Client: The target is phosphopantetheine adenylyltransferase from the Terrabacteria group.

Target sequence: MTTALYPGSFDPVTYGHLDVIGRAAGVFERVVVALLANPRKAPLLDAGERLATLREAIDETLGEAARGIEVATFEGLTVEAARRCGAHFIVRGLRAVSDFESEMQIAHTNRKLAPEVDTIFFMTALEHAYLSSTLVKEIAAFGGDVRGMVPPAVMRRLGPRAPVG

Starting minibinder: MSKEELAEVFLRNLREILEILTRRGITKKNLKGYKITDDGLIMAFEMEDRRIIIVISMPKGRKLSEEVKEEIREIIREYR

The two are predicted to dock like this:
């Protein structure tokens, strides 16, 4: 059984994340979407809400491909999460080429810590290249419409200043 | 975006990724395989004890084709 880990904060999950998840699910028999804590960021949604949102978004967006996708929370190093779920591959998405250099450094470090774990990068073409959870939060804070950026599950959980339409 | 504009972005992204790889010492001799498809490019690199797979996709229907998926699965099985 081929298992991949896709780590992230998913705060919130975006169509950019779902694109990567869908591509990974088409290749790996099992994909674990791992919500990792990031203590340096103030989350829009708490961890329980992010987990529920992520599950709903995957089911709503990916249909039958969702059957091989699990969501779980993890603390600690990404490579420890990979070991715990039996993943030999970490999946990363690249929004822009500028992310690649830092992602290469992370992949190198992960490989040194866990030589049995490799990294696969998916670079999506332009349509989702600029989506980030930070951008979504900024647009939403100014009352902008983020429906093309995030799935309905996220829209349902945004506060009173969520979509203008 | 036109096909030409998408192709230009794809080639620019590819060039910049290759430049980053070169600066980190990852060159043609580390390239274990590649596949050019209608959907993009798959590259598999191996150095000492690092192995990475890079998939750069064109936005054709936003899904990997079955040909691309099977090629990636074969690479993954080989690396296990």
């Amino acid at each position: 059984m081929t298992t991949a880990l896709y780590p992230g904060s998913f705060d919130p999950v975006t169509y950019g994340h779902l694109d990567v998840i869908g591509r990974a699910a088409g290749v790996f028999e099992r994909v674990v979407v791992a919500l990792l804590a990031n203590p340096r960021k103030a989350p829009l949604l708490d961890a329980g809400e992010r987990l529920a949102t992520l599950r709903e978004a995957i089911d709503e967006t990916l249909g039958e491909a969702a059957r091989g996708i699990e969501v779980a929370t993890f603390e600690g190093l990404t490579v420890e999460a990979a070991r715990r779920c039996g993943a030999h591959f970490i999946v990363r998405g690249l929004r822009a080429v500028s992310d690649f250099e830092s992602e290469m450094q992370i992949a190198h470090t992960n490989r040194k810590l866990a030589p049995e774990v490799d990294t696969i990068f998916f670079m999506t073409a332009l349509e989702h290249a600029y989506l980030s959870s930070t951008l979504v939060k900024e647009i939403a804070a100014f009352g902008g419409d983020v429906r093309g950026m995030v799935p309905p599950a996220v829209m349902r959980r945004l506060g009173p200043r969520a979509p203008v339409g | 975006m036109s096909k030409e504009e998408l192709a230009e972005v794809f080639l620019r992204n590819l060039r910049e990724i290759l430049e980053i790889l070169t600066r980190r010492g990852i060159t043609k001799k580390n390239l274990k395989g590649y596949k050019i498809t209608d959907d993009g490019l798959i590259m598999a690199f191996e150095m000492e004890d690092r192995r990475i797979i890079i998939v750069i996709s064109m936005p054709k229907g936003r899904k990997l084709s079955e040909e691309v998926k099977e090629e990636i699965r074969e690479i993954i099985r080989e690396y296990r």

Consultant: Every structure and binding effect here is computed, not measured.

Client: Binder Ile54 rests against target Phe100, and binder Arg62 forms a salt bridge with target Glu127. Does I54V+R62V leave binding unchanged?

Consultant: No, predicted binding goes down, and the mutant cannot be placed reliably. A smaller hydrophobic side chain or the missing charge could be responsible. The starting design remains the current lead.

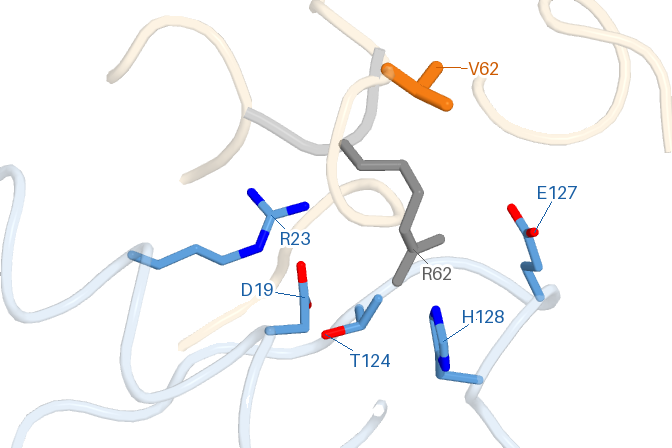
R62V overlaid on the earlier pose near target Arg23 and Glu127, with the old side chain gray, the new orange and target residues blue. In every panel, a dashed line is a polar contact in that particular model; a bond that most other predictions lack is treated as absent in the text.

Client: Binder Ser57 hydrogen-bonds to target Arg23. Which direction does binding move with S57T+R62A, which also removes the Glu127 bridge?

Consultant: Sharply downward in the prediction, with no dependable pose. Threonine's extra methyl may crowd the site, but both mutants so far also lack binder Arg62.

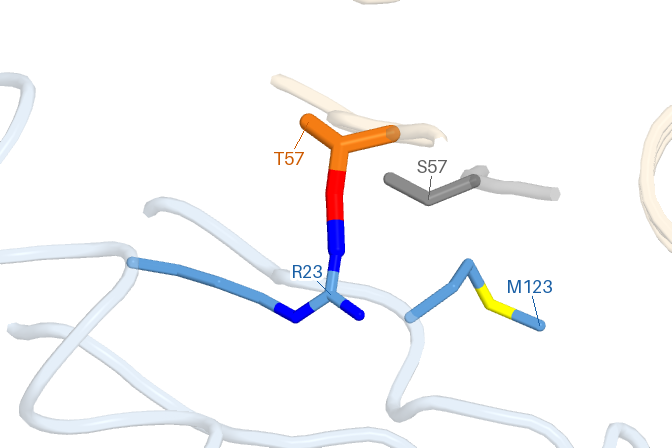
S57T beside target Arg23 and Met123.

Client: Binder Leu6 grazes target Leu126. Does L6I+S57E, changing that leucine and the same serine, bind less well than the current lead?

Consultant: No, it is predicted to bind far better and becomes the current lead. The pose shifts, with binder Glu57 forming a salt bridge to target Arg23 and backbone hydrogen bonds to target Met123 and Ala125. Binder Ile6 just brushes that alanine. Extended strand pairing may explain the gain, though neither mutation is isolated.

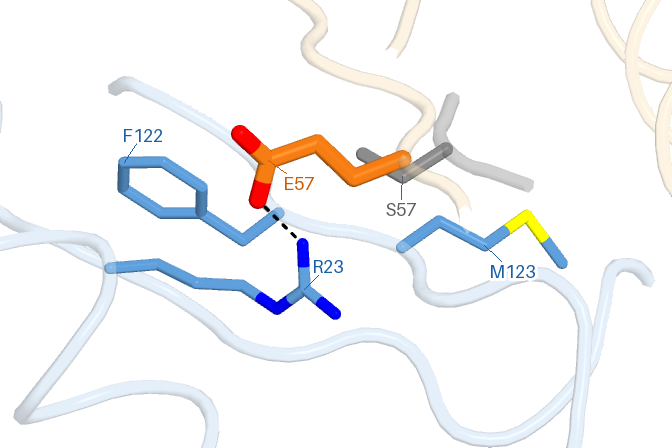
S57E with target Arg23, Phe122 and Met123.

Client: Binder Met1 touches target Leu126, while binder Arg24 now bridges to target Glu101 and lies against Met104. If the binder carried M1I+R24M, would binding get stronger?

Consultant: No, modelled binding would stay about the same, so the current lead stays. Binder Ile1 skims target Glu127, and binder Met24 keeps the Met104 contact, suggesting that this salt bridge is dispensable.

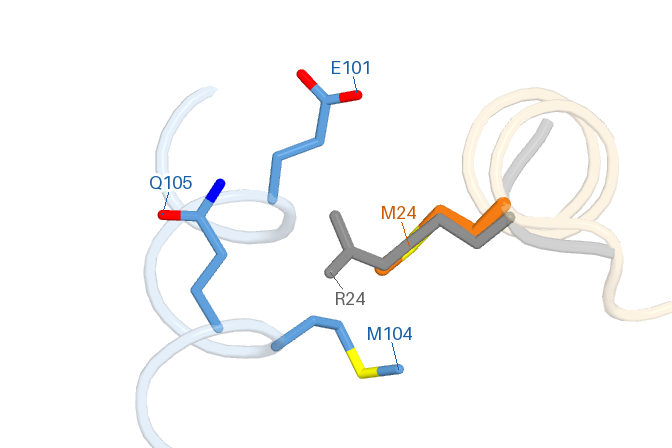
R24M near target Glu101, Met104 and Gln105.

Client: Ile53, in the binder's third strand, contacts target Phe89 and Ile120 and pairs with the backbone of target Thr119 and Phe121. Does I53S leave binding unchanged?

Consultant: No, computed binding drops steeply. Serine keeps those backbone bonds and the Ile120 contact but loses Phe89, and binder Glu57 loses its bond to target Ala125. Strand pairing apparently needs hydrophobic bulk alongside it.

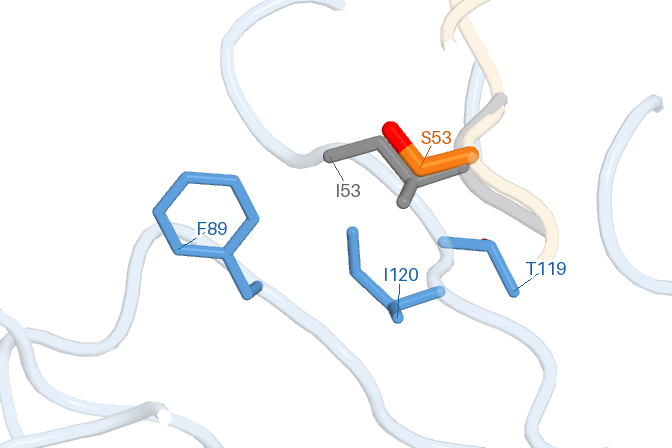
I53S beside target Phe89, Thr119 and Ile120.

Client: In the binder's first helix, Ile6 brushes target Ala125, and Arg24 meets target Glu101 and Met104. Which way does binding move with I6V+R24L?

Consultant: Far downward, by prediction. Binder Val6 has no stable contact, Leu24 keeps only target Met104, and the backbone bond to target Ala125 disappears, although contacts form elsewhere. Since the Met24 mutant tolerates losing the bridge, leucine's branching or the smaller valine seems a likelier cause.

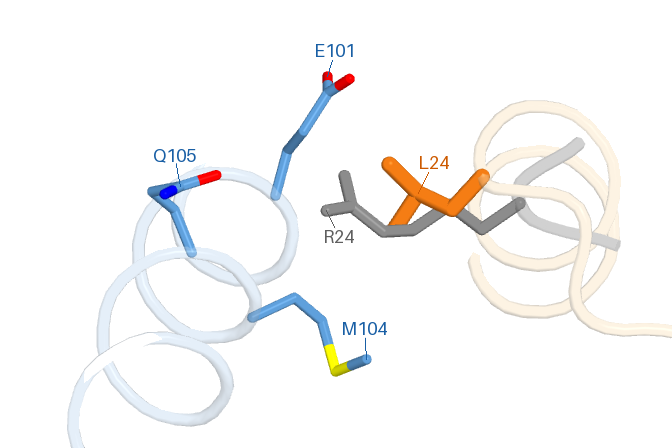
R24L near target Glu101, Met104 and Gln105.

Client: Binder loop residue Ile26 lightly touches target Met104, and binder Ile54 meets target Phe100. Does I26K+I54L bind less well than the current lead?

Consultant: Yes, much less well in the model, with no trustworthy pose. A charge near a hydrophobic patch or a reshaped strand side chain might be the problem.

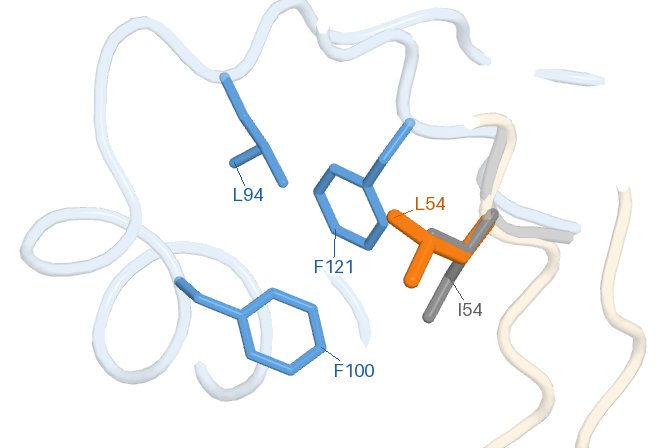
I54L among target Leu94, Phe100 and Phe121.

Client: Binder Arg50, early in the third strand, hydrogen-bonds to target His108 and lies against Arg111. Would R50L strengthen binding?

Consultant: Yes, predicted binding gets much stronger, making this the current lead. Binder Leu50 settles against Met104 and Ala107 on the target helix, while binder Asp49 takes over the hydrogen bond to His108. Leucine probably suits that nonpolar surface, and it removes a positive charge beside target Arg111.

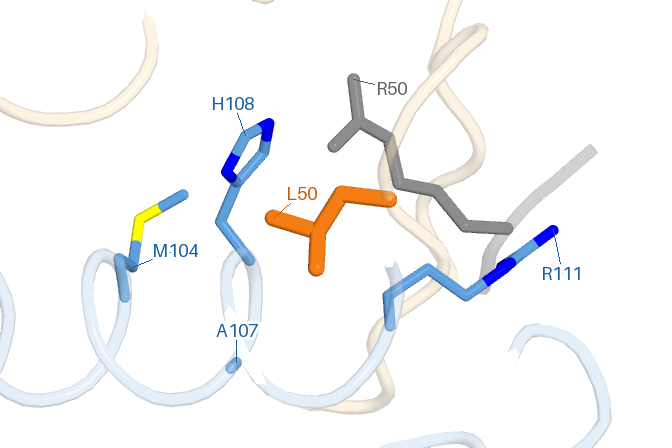
R50L with target Met104, Ala107, His108 and Arg111.

Client: Binder Met47, in the second strand, has no lasting target contact, and binder Glu57 bridges to target Arg23. Does M47S+E57S leave binding unchanged?

Consultant: No, computed binding goes up, and this becomes the current lead. Binder Ser47 grazes target Arg111, while Ser57 hydrogen-bonds to target Arg23 and retains the backbone pairing. Binder Pro59 gains contact with target Thr124. The salt bridge thus looks unnecessary, though either mutation could supply the gain.

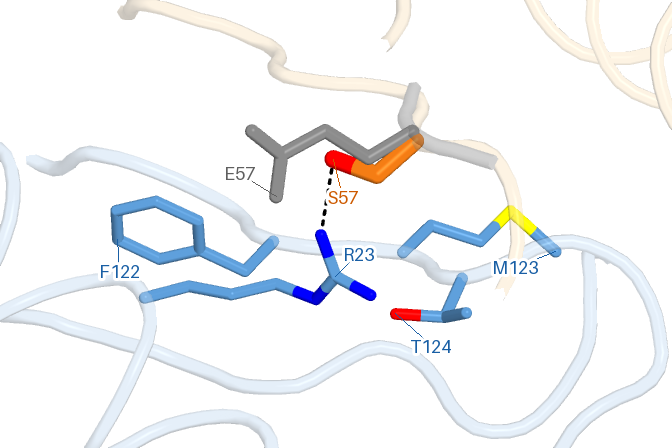
E57S beside target Arg23, Phe122, Met123 and Thr124.

Client: Binder Arg51 forms a salt bridge with target Asp118, close to the target's like-charged Arg111. Which direction does binding move with R51N+S57T, which also replaces the serine bonded to target Arg23?

Consultant: Steeply downward in the prediction, leaving the pose uncertain. Asparagine cannot keep the salt bridge, but both mutants containing Thr57 fare badly, so either change is suspect.

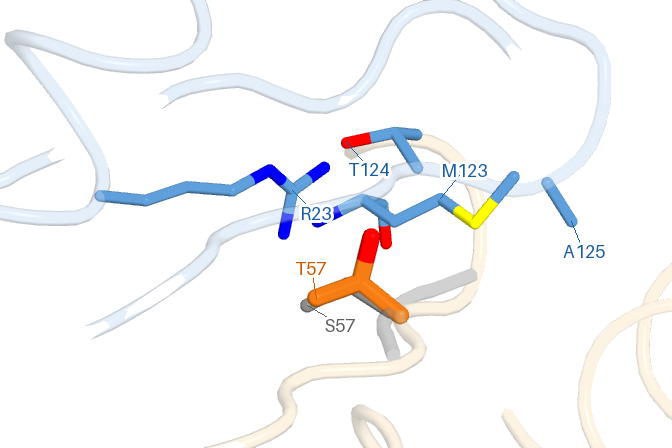
S57T overlaid on the earlier pose near target Arg23, Met123 and Ala125.

Client: On the binder's first helix, Asn13 touches target Val97 and Met123, and Glu16 also touches Val97. Does N13S+E16D bind less well than the current lead?

Consultant: Yes, it is expected to bind far less well. Binder Asp16 still reaches Val97, but Ser13 keeps only Met123, and binder Pro59 leaves target Thr124 and Ala125. Shorter side chains may seat the helix less snugly.

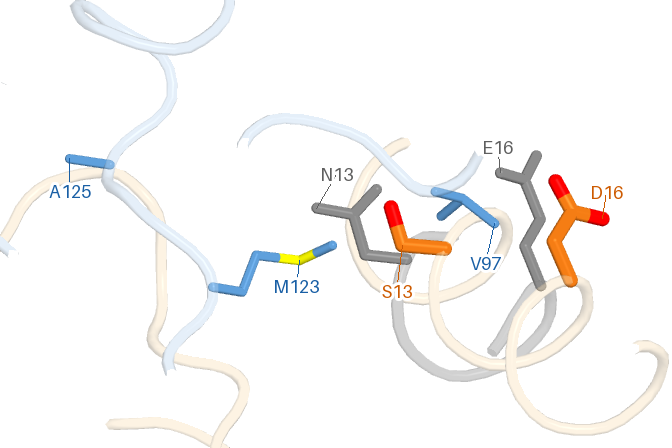
N13S+E16D with target Val97, Met123 and Ala125.

Client: Binder Ile17 contacts target Phe100 and, like its neighbor Glu16, target Val97. If the binder carried E16D+I17V, would binding get stronger?

Consultant: No, modelled binding would weaken greatly. Binder Asp16 keeps Val97, Val17 loses it, and Pro59 again loses its contacts. Covering Val97 may matter, although E16D is shared with the previous mutant and could itself be costly.

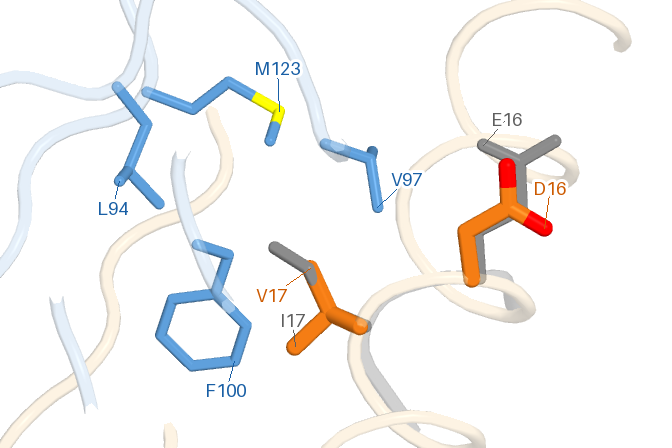
E16D+I17V near target Leu94, Val97 and Phe100.

Client: Binder Arg51 pairs with target Asp118, while binder Ile56 only skims target Met123. Does R51K+I56V leave binding unchanged?

Consultant: Yes, essentially unchanged by prediction, so the current lead stays. Binder Lys51 preserves the salt bridge and Val56 the light touch, despite some contacts lost elsewhere. Either long, positive side chain seems adequate at 51.

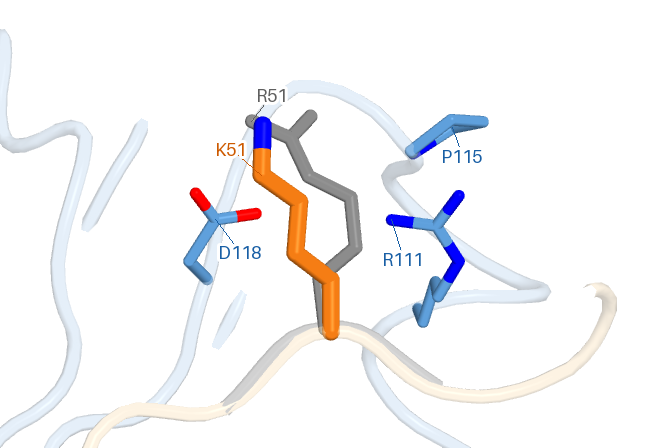
R51K beside target Arg111, Pro115 and Asp118.

Client: M1W+R51S replaces the binder's methionine against target Leu126 and its arginine opposite target Asp118. Which way does binding move?

Consultant: Predicted binding falls a long way, and no reliable pose emerges. Tryptophan's bulk may contribute, but the asparagine, lysine and serine mutants together fit a need for positive charge at binder position 51.

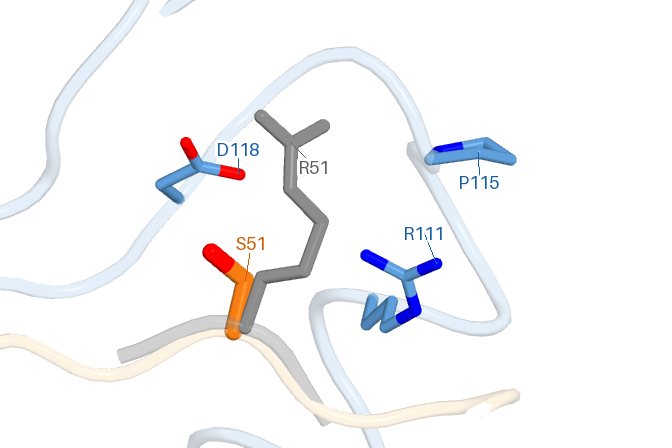
R51S overlaid on the earlier pose near target Arg111, Pro115 and Asp118.

Client: In the loop after the binder's third strand, Met58 bonds through its backbone to target Arg23, and Pro59 rests on target Thr124 and Ala125. Does M58D+P59N bind less well than the current lead?

Consultant: Yes, far less well in the model. Binder Asp58 only grazes target Arg23 and Ala125, while Asn59 hydrogen-bonds to that arginine but loses proline's contacts. The more polar, flexible loop may fit less closely.

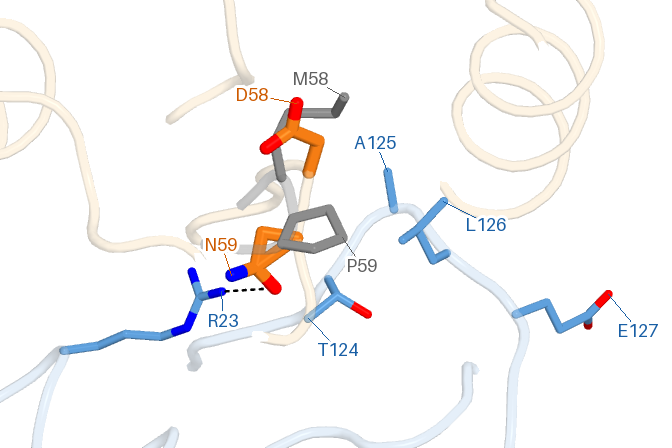
M58D+P59N with target Arg23, Thr124 and Ala125.

Client: Would I54V+P59E strengthen binding? It changes that same proline and the binder isoleucine against target Phe100.

Consultant: No, computed binding would weaken sharply. Binder Val54 still meets Phe100, but Glu59 makes only glancing contact with target Arg23, Thr124 and Leu126. Losing proline is a plausible cause, though every mutant altering position 54 has also fared worse.

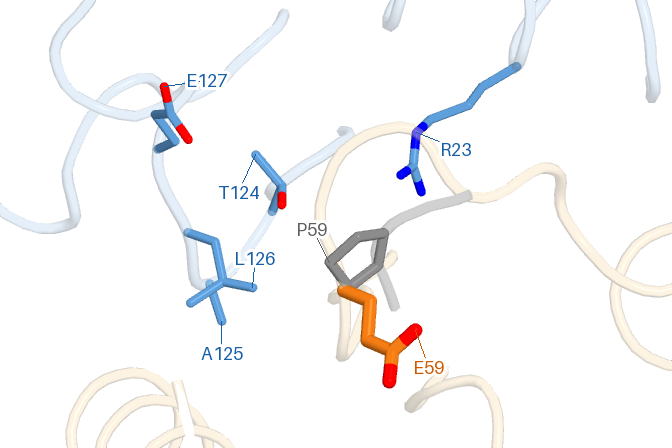
P59E near target Arg23, Thr124 and Leu126.

Client: In the binder's first helix, Val9 contacts target Ala125 and Leu126, and Ile20 contacts target Phe100 and Glu101. Does V9R+I20A leave binding unchanged?

Consultant: No, predicted binding goes down. Binder Arg9 retains only Ala125, Ala20 retains only Phe100, and Asn13 loses target Val97. Thinner hydrophobic packing along the helix is the likely cost.

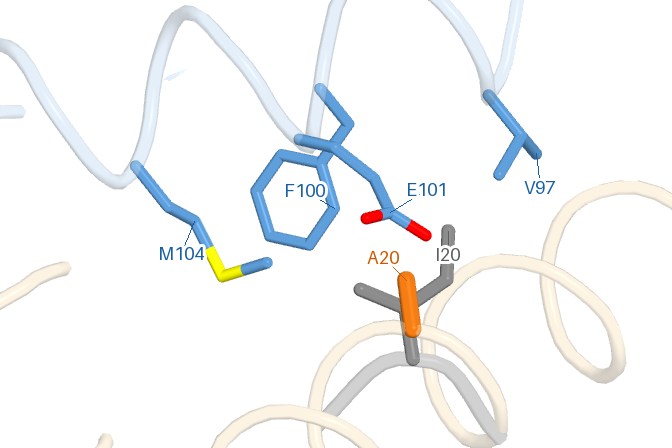
I20A among target Val97, Phe100, Glu101 and Met104.

Client: Which design is best overall?

Consultant: The current lead, which carries L6I+M47S+R50L, with position 57 back to serine. It is predicted to bind far better than the start, with a confidently modelled interface.

Final sequence: MSKEEIAEVFLRNLREILEILTRRGITKKNLKGYKITDDGLIMAFESEDLRIIIVISMPKGRKLSEEVKEEIREIIREYR

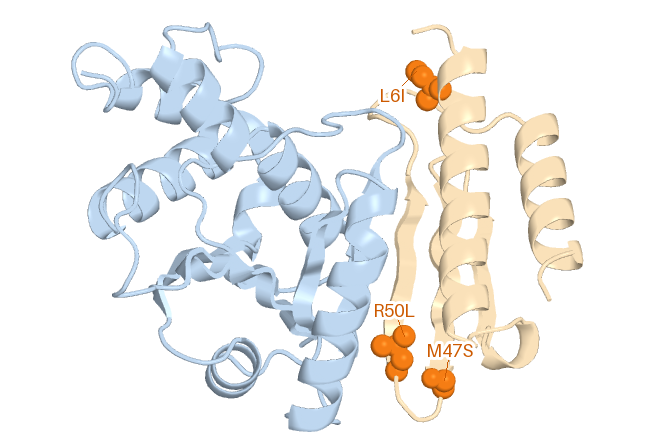
The final complex, with the target pale blue, the binder pale orange and side chains differing from the start as orange spheres.

Client: What does this target want from a binder?

Consultant: The predictions favor a binder strand paired with the target backbone from Thr119 to Ala125 and supported by hydrophobic side chains. The clearest evidence is for binder Ile53 against target Phe89 and Ile120, and binder Leu50 against the target helix around Ala107. Avoid serine at 53 and arginine at 50.

The remaining preferences come from paired mutations and are less certain. The predictions favor arginine or lysine at binder position 51 facing target Asp118, serine or glutamate at 57 facing target Arg23, and proline at 59. They also favor keeping binder Asn13, Glu16, Ile17, Ile20 and Ile54 over the target's Val97 and Phe100 patch. Avoid shortening those side chains, neutralizing position 51, placing threonine at 57 or trading the proline for a polar residue.